# Substitutions in a minibinder against a Flavobacterium helicase domain protein

The starting design is a helical minibinder of 75 residues that lays its first two helices against a helicase ATP-binding domain-containing protein from Flavobacterium.

The target sequence, which may be one domain of that protein: MNLKKIKPEVAQWLNDLGAITATELQEETWSLIKSGVTTAVLAPKGSGKTTALAMHVAQKLDGAHEQSPRALVLLPDNPAVDAFVLNTTSLFSSLDLKLYPVYDKRDIDVEKNEISEGIDILVAPISKAALIFAGAGFNANRLKIIAVDQLEDMVATRNETKLLRILDSIFVGQRLIFAEKYNEKIEMVIDRVCEEGEIFDYLD

The starting binder: GPPLSPEEEEERADLRERAADAVDAIEEFMDEGGAERNARIIEKILEYLARLAKELPELAEILREAMEAFERAYQ

A model of the two together, with the target as the first chain:
């Protein structure tokens, strides 16, 4: 595993997952994503995309439970949010990063209040994120990373307009986009949100 | 002149950190004679660094040094 300057906590987390070596995807994308260049990664299910997403969020952030979130993770729905939390809580805890999930069909005022008290990573289903952004729920100018996972599922449920509206309103940070399909609609989204970025295509 | 607000100081620190990360990546891609092999990716990172330098002009020297290093290693 040749992941230069990886934090010890991130490396340990990968080791605890039972993977002695990073996937080819994780190794090949490491240096470019770490550089800050906006990046899209297209790869089959099970290629380590979500692991790579979490690695880069953990690598970029220092532990500060202040003001506004410094990372935003956008997912298609509540089950995806639950899975992300389950799989990444130990990583972010090891770095003293406060991960806060929000959910569709939960009290948005309670959620906005919790965000305002200080978190590091906001994890949201796309529909809830759209509601929070419509109501100016937090200061997005502190974001260092905006990650979108399972883009194909957002497009399949016709949520790409919500995604574009959110991303077009954020002028800071690095965008990381992950998808397991590449069709005309997904291409249009990636071209819009990863302008001047780079695309790694493992789909063939 | 007037001192920078806390928000302005944080923004400048963030831009410096991003520039440092970009330079580190360029150096990694140039290691072991990789400048020619990785030229397209290095140029992409240089474009990103140039955008940072538009936001914080003090980064222009860092950009120039990175471009010169790439040109030297590419030859």
């Amino acid at each position: 595993m040749n992941l230069k300057k990886i934090k010890p906590e991130v490396a340990q987390w990968l080791n605890d997952l039972g993977a002695i070596t990073a996937t080819e995807l994780q190794e090949e994308t490491w240096s470019l994503i770490k550089s800050g260049v906006t990046t899209a990664v297209l790869a089959p299910k099970g290629s380590g995309k979500t692991t790579a997403l979490a690695m880069h969020v953990a690598q970029k952030l220092d532990g500060a439970h202040e003001q506004s979130p410094r990372a935003l993770v956008l997912l298609p729905d509540n089950p995806a949010v639950d899975a992300f939390v389950l799989n990444t809580t130990s990583l972010f805890s090891s770095l003293d990063l406060k991960l806060y999930p929000v959910y569709d069909k939960r009290d948005i005022d309670v959620e906005k209040n919790e965000i305002s008290e200080g978190i590091d990573i906001l994890v949201a289903p796309i529909s809830k994120a759209a509601l929070i952004f419509a109501g100016a729920g937090f200061n997005a100018n502190r974001l260092k990373i905006i990650a979108v996972d399972q883009l194909e599922d957002m497009v399949a449920t016709r949520n790409e307009t919500k995604l574009l509206r959110i991303l077009d309103s954020i002028f800071v940070g690095q965008r990381l986009i992950f998808a397991e399909k590449y069709n005309e609609k997904i291409e249009m989204v990636i071209d819009r949100v990863c302008e001047e970025g780079e695309i790694f295509d493992y789909l063939d | 002149g007037p001192p920078l607000s806390p928000e302005e100081e944080e923004e400048r620190a963030d831009l410096r950190e991003r520039a440092a990360d970009a330079v580190d990546a360029i150096e990694e891609f140039m290691d072991e004679g990789g400048a020619e092999r990785n030229a397209r990716i290095i140029e992409k990172i240089l474009e990103y660094l140039a955008r940072l330098a538009k936001e914080l002009p003090e980064l222009a020297e860092i950009l120039r040094e990175a471009m010169e290093a790439f040109e030297r290693a590419y030859q």

All structures and binding outcomes described here come from computation, and none has been measured.

At the center of the interface, binder Ala25, Phe29, Ile45 and Tyr48 cover a patch formed by target Ser31, Leu32, Ser35, Gly36 and Val37. Along binder helix 1, Glu10, Glu17, Asp21, Asp24 and Asp31 form salt bridges with target Arg142, Lys144, Lys60, Lys5 and Lys4, respectively. On helix 2 the charges are reversed, with binder Arg40 and Arg51 meeting target Glu198 and Glu196.

Each candidate is made from, and compared with, the best design so far, called the template. Residues belong to the binder unless marked as the target's.

## Phe22, Ser25, His29 and Ile51

The first candidate has phenylalanine in place of Ala22, serine in place of Ala25, histidine in place of Phe29 and isoleucine in place of Arg51, and shows a large predicted loss. It cannot be placed reliably on the target, so its contacts are unknown. Crowding near target Ser35 or greater polarity against target Leu32 could contribute, but no substitution can be singled out.

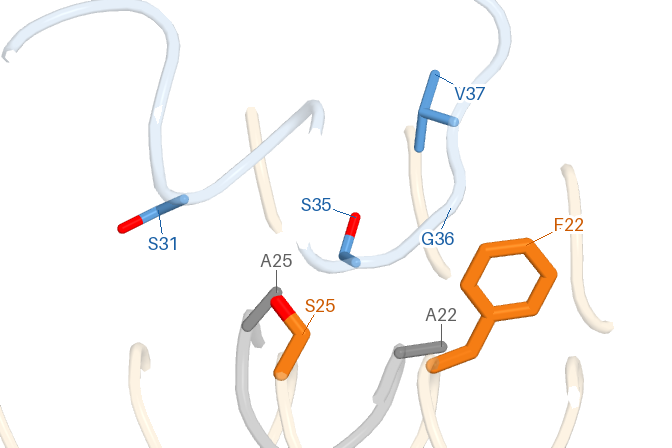
Phenylalanine in place of Ala22 and serine in place of Ala25 near target Ser31 and Ser35, with old side chains gray, new ones orange and target residues blue. Only one of the repeated predictions is pictured each time, with dashes for its possible hydrogen bonds; the description keeps to bonds found in a majority of the models.

## Phenylalanine at position 40

With phenylalanine in place of Arg40, the modelled interface deteriorates sharply. Arginine forms a salt bridge from helix 2 to target Glu198, whereas phenylalanine finds no lasting partner. The likely cost is giving up that interaction with nothing to replace it.

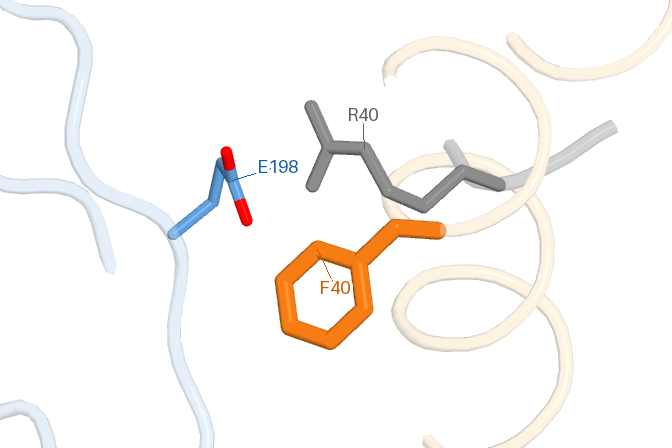
Phenylalanine in place of Arg40, with target Glu198.

## Aspartate at position 32

Aspartate in place of Glu32 leaves predicted binding essentially unchanged. The charge is conserved, and neither side chain at this loop position stays in contact with the target.

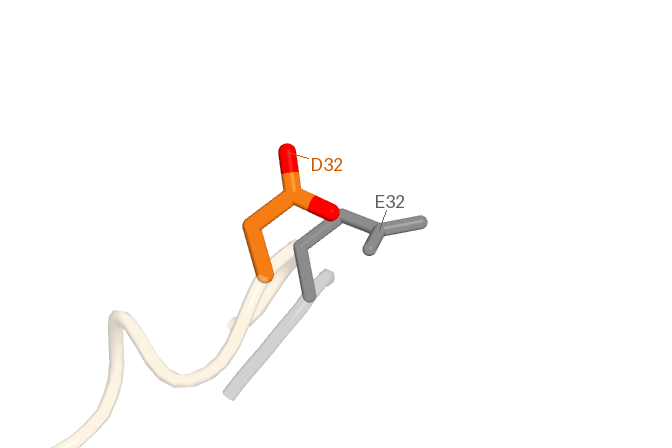
Aspartate in place of Glu32, with no target residue close enough to show.

## Alanine at position 18

Alanine in place of Arg18 brings a predicted gain. On helix 1, the arginine only grazes target Ser35, Leu143, Val172 and Gly173, and alanine retains just the first of these contacts. Meanwhile, Glu10 settles against target Arg142, and Asp14 gains a salt bridge to it. Removing a bulky positive side chain may free these acids to engage the target. Ala18 enters the template.

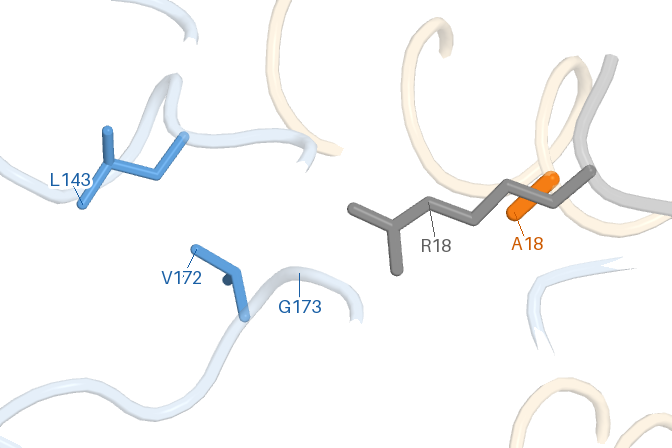
Alanine in place of Arg18, with target Leu143, Val172 and Gly173.

## Leu22, Met25, Ser31 and Leu45

Combining leucine in place of Ala22, methionine in place of Ala25, serine in place of Asp31 and leucine in place of Ile45 is computed to be highly unfavorable. No dependable bound arrangement emerges. Ala22, Ala25 and Ile45 all lie by target Ser35, so added bulk or altered shape may hold the helices away. Asp31 only brushes target Lys4 in the template.

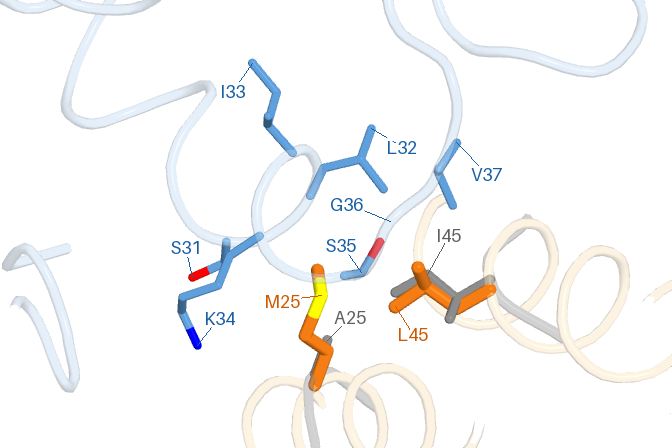
Methionine in place of Ala25 and leucine in place of Ile45, overlaid on the template's pose near target Leu32, Ser35 and Val37.

## Threonine at position 45

Predicted binding is greatly reduced by threonine in place of Ile45. Isoleucine on helix 2 fits against target Leu32, Ser35 and Val37, which threonine hardly reaches, and Lys44 also loses its packing against target Gly197. Threonine keeps the branched shape but is smaller and polar, suggesting that this patch needs a substantial hydrophobic side chain.

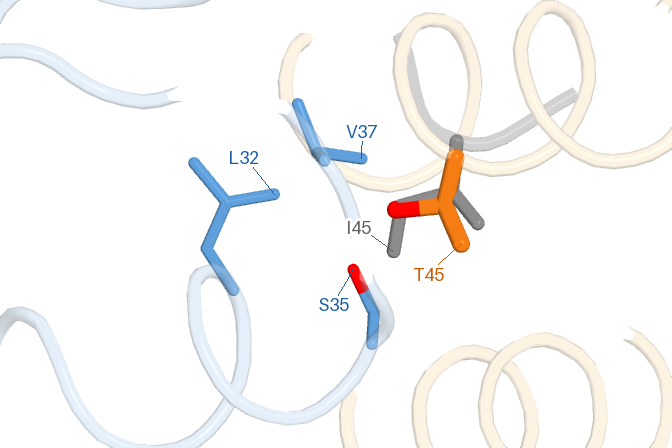
Threonine in place of Ile45, with target Leu32, Ser35 and Val37.

## Arginine at position 11

With arginine in place of Glu11, predicted binding is improved. Neither residue makes a persistent contact with the target, so the contacts do not explain the gain. One possibility is less repulsion within the very acidic start of helix 1. The template now carries Arg11 and Ala18.

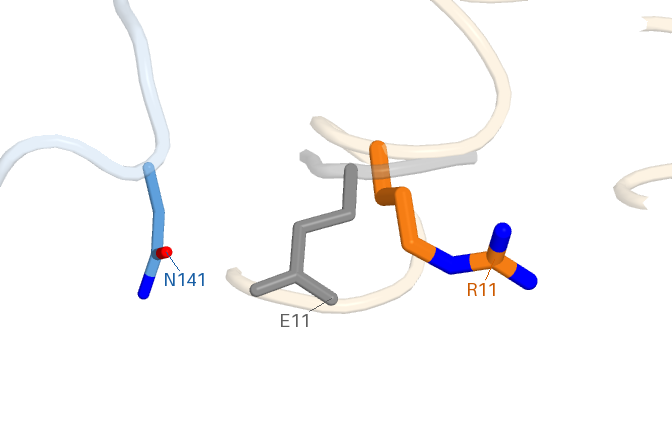
Arginine in place of Glu11, with target Asn141.

## Asp28, Asp32, His41 and Leu44

This candidate has aspartate in place of both Glu28 and Glu32, histidine in place of Ile41 and leucine in place of Lys44, and the modelled interface improves.

On helix 1, Glu28 hydrogen-bonds to target Ser31 and pairs with target Lys34. The shorter Asp28 instead forms salt bridges with target Lys4 and Lys5, while Asp24 takes over target Lys34. Asp32 only skims target Lys4.

On helix 2, His41 lies against target Leu32 and Phe200, surfaces suited to a flat ring. Leu44 gives up the lysine's backbone hydrogen bond to target Gly197 and rests on target Glu198, the former partner of Ile41. This comparison cannot apportion the gain, and all four substitutions join the template.

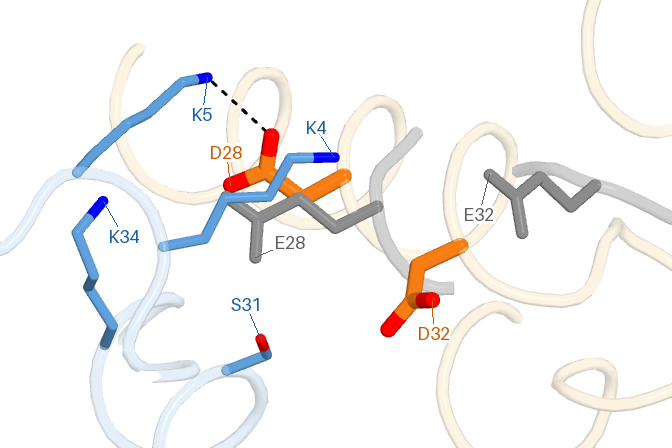
Aspartate in place of Glu28 and Glu32, with target Lys4, Lys5, Ser31 and Lys34.

## Phe10, Asp17, Asn21 and Arg28

A predicted loss follows from phenylalanine in place of Glu10, aspartate in place of Glu17, asparagine in place of Asp21 and arginine in place of Asp28. Asp17 still pairs with target Lys144, but the other three positions lose their salt bridges, and Arg28 puts a positive charge beside target Lys4. Poorer charge matching probably outweighs the new bonds from Asp14 to target Lys144 and from His41 to target Glu198.

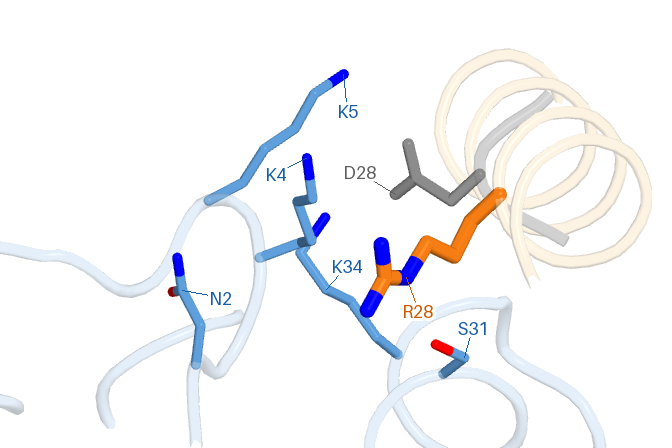
Arginine in place of Asp28, with target Lys4, Lys5 and Lys34.

## Isoleucine at position 51

Isoleucine in place of Arg51 is computed to be roughly neutral. The salt bridge from helix 2 to target Glu196 gives way to a faint contact, and Asp28 loses its bridge to target Lys4. Both pairs appear dispensable here, perhaps because water competes well for their charges. The template keeps Arg51.

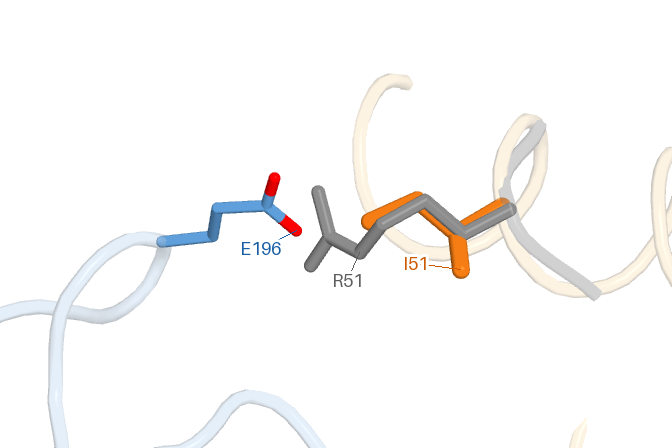
Isoleucine in place of Arg51, with target Glu196.

## Isoleucine at position 41

Restoring isoleucine in place of His41 reduces predicted binding. The ring's packing against target Leu32 and Phe200 is replaced by glancing contacts with target Leu32 and Glu198. Leu44 gains packing against target Val37, while Asp28 loses it against target Lys5. This reversal isolates one of the four substitutions adopted together and indicates that His41 contributes, plausibly through its shape.

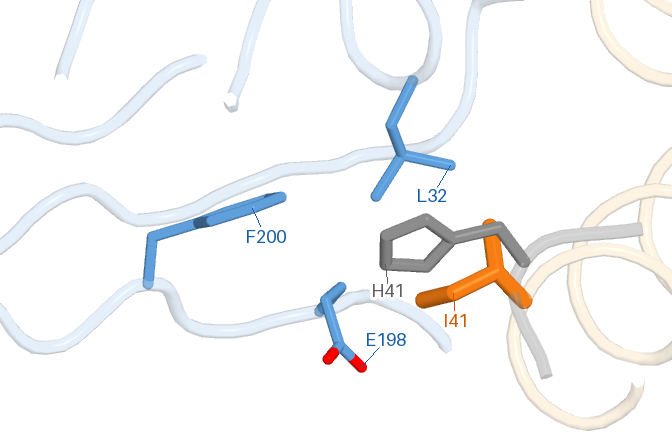
Isoleucine in place of His41, with target Leu32, Glu198 and Phe200.

## Glutamine at position 9

Glutamine in place of Glu9 yields no clear predicted gain or loss. Neither side chain engages the target from this early position in helix 1. The bridge from Asp28 to target Lys4 again disappears without evident cost.

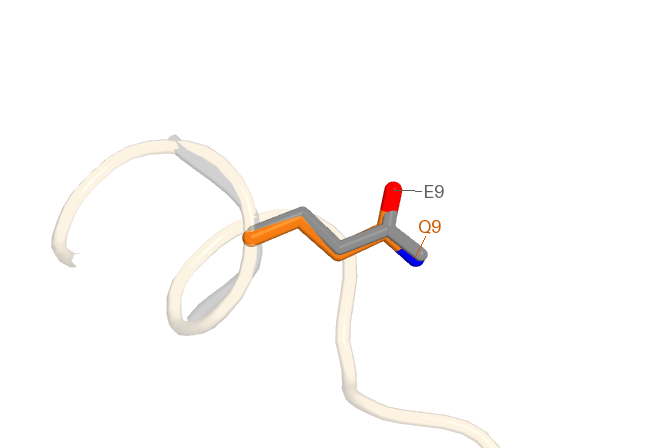
Glutamine in place of Glu9, with no target residue near enough to draw.

## Asp10, Ile24, Val25 and Lys44

With aspartate in place of Glu10, isoleucine in place of Asp24, valine in place of Ala25 and lysine in place of Leu44, predicted binding is about the same. Asp10 keeps the bridge to target Arg142. Val25 extends its packing to target Ser31 and Lys34, and Lys44 touches target Val37 while bonding to target Gly197 and Glu198.

Against this, Ile24 cannot form the bridges to target Lys5 and Lys34, Asp28 loses its bridge to target Lys4, and Phe29 slips off target Leu32. These changes may cancel, and the template stands.

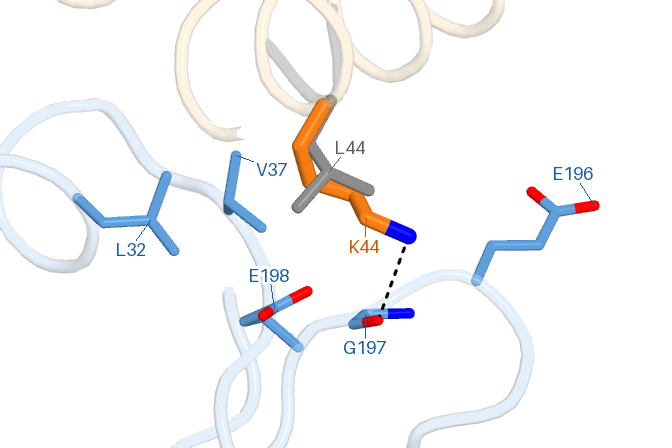
Lysine in place of Leu44, with target Val37, Gly197 and Glu198.

## Gln10, Asn18, His22 and Asn41

Glutamine in place of Glu10, asparagine in place of both Ala18 and His41, and histidine in place of Ala22 together give a large predicted loss. Gln10 lacks the bridge to target Arg142, Asn18 holds no target contact, and Asn41 keeps target Leu32 but misses target Phe200.

His22 reaches target Gly36 and hydrogen-bonds to the backbone of target Ser35, and Tyr48 gains hydrogen bonds to the target's backbone too. Yet Phe29, Ile45 and Tyr48 lose their packing against target Leu32, Val37 and Gly36, respectively. The added hydrogen bonds apparently cannot make up for a disturbed center.

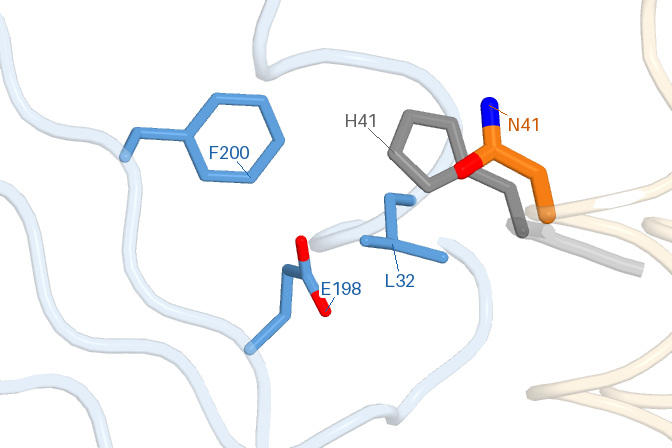
Asparagine in place of His41, with target Leu32, Glu198 and Phe200.

## Asp10, Glu28, Tyr40 and Tyr44

The next candidate has aspartate in place of Glu10, glutamate in place of Asp28 and tyrosine in place of both Arg40 and Leu44, with little change in predicted binding. Asp10 holds target Arg142, Glu28 returns to target Ser31 and Lys34, and His41 trades packing against target Leu32 for a hydrogen bond to target Glu198.

Both tyrosines lie against target Glu198, and Tyr44 also covers target Gly197. These contacts may offset the missing Arg40 salt bridge, compensation that phenylalanine alone did not supply. The candidate is not adopted.

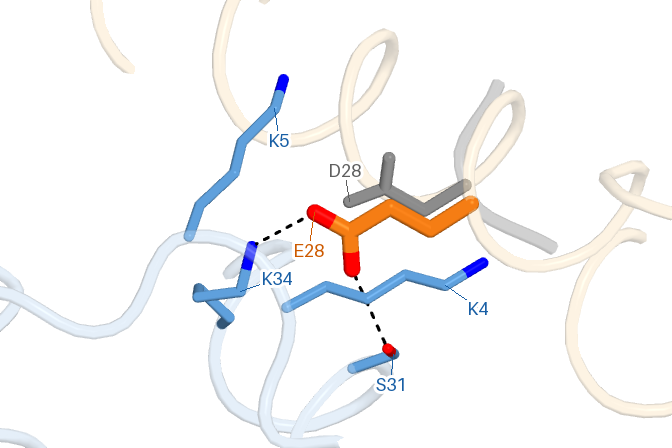
Glutamate in place of Asp28, with target Lys4, Lys5, Ser31 and Lys34.

## Aspartate at position 10

On its own, aspartate in place of Glu10 is computed to make little difference. Both acids touch target Arg142 and pair with its charge, so that flexible arginine seems to accommodate either length.

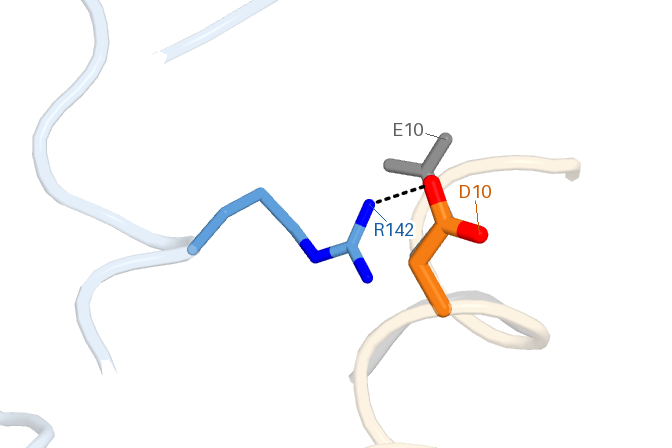
Aspartate in place of Glu10, with target Arg142.

## Leu29, Trp44, Tyr45 and Met51

With leucine in place of Phe29, tryptophan in place of Leu44, tyrosine in place of Ile45 and methionine in place of Arg51, the modelled interface deteriorates severely. The binder's position becomes uncertain. Adjacent large rings may overfill the space by target Val37 and Glu198, and leucine may cover target Ser31 and Leu32 less well, but these effects cannot be separated.

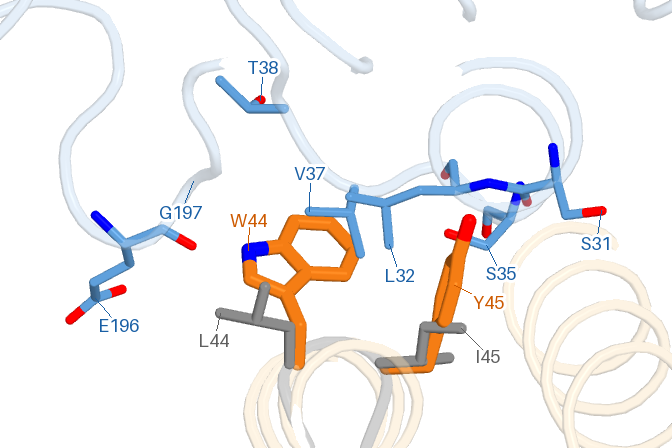
Tryptophan in place of Leu44 and tyrosine in place of Ile45, overlaid on the template's pose near target Leu32, Ser35, Val37 and Gly197.

## Glutamine at position 10

Glutamine in place of Glu10 leaves predicted binding effectively unchanged. The amide still rests against target Arg142 without the salt bridge, and Asp28 loses its bridge to target Lys4. Charge at position 10 seems optional, perhaps because Asp14 also pairs with target Arg142.

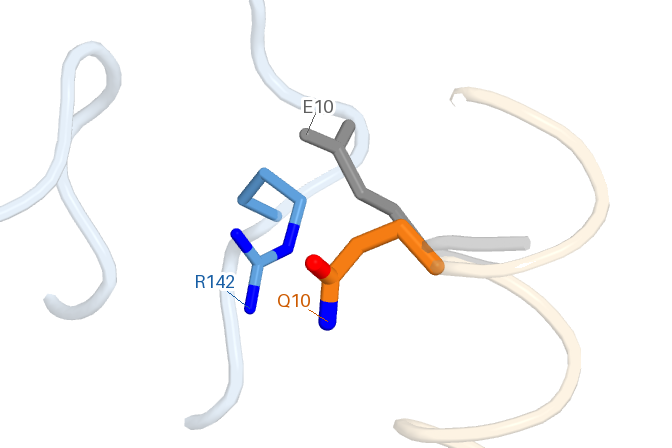
Glutamine in place of Glu10, with target Arg142.

## The resulting design and its target

The best design carries Arg11, Ala18, Asp28, Asp32, His41 and Leu44. Its interface is modelled with confidence and represents a large predicted gain over the start.

Its sequence: GPPLSPEEEERRADLREAAADAVDAIEDFMDDGGAERNARHIELILEYLARLAKELPELAEILREAMEAFERAYQ

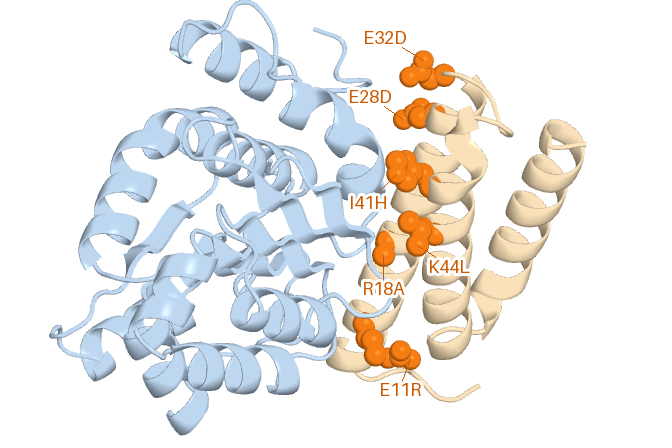
The whole final complex, with the target pale blue, the binder pale orange and side chains that differ from the start as orange spheres.

The predictions favor a closely fitted, mostly hydrophobic center over target Leu32, Ser35, Gly36 and Val37. Single substitutions support isoleucine over threonine at position 45, and histidine over isoleucine at position 41, beside target Phe200. The rings of Phe29 and Tyr48 and a compact residue at position 25 complete this surface, although none is tested alone.

Around the center, the favored design presents acids at positions 14, 17, 21, 24 and 28 to the target's lysines and target Arg142, with alanine at 18 and arginine at 11. Position 40 does well when it engages target Glu198, through arginine or, in one combination, tyrosine. Positions 9, 10 and 51 tolerate losing their charge.

The predictions argue against a small polar residue at 45 or a lone change to phenylalanine at 40. On the weaker evidence of combined substitutions, they also disfavor enlarging Ala22, placing large rings at both 44 and 45, and neutralizing or reversing several target-facing acids of helix 1 at once.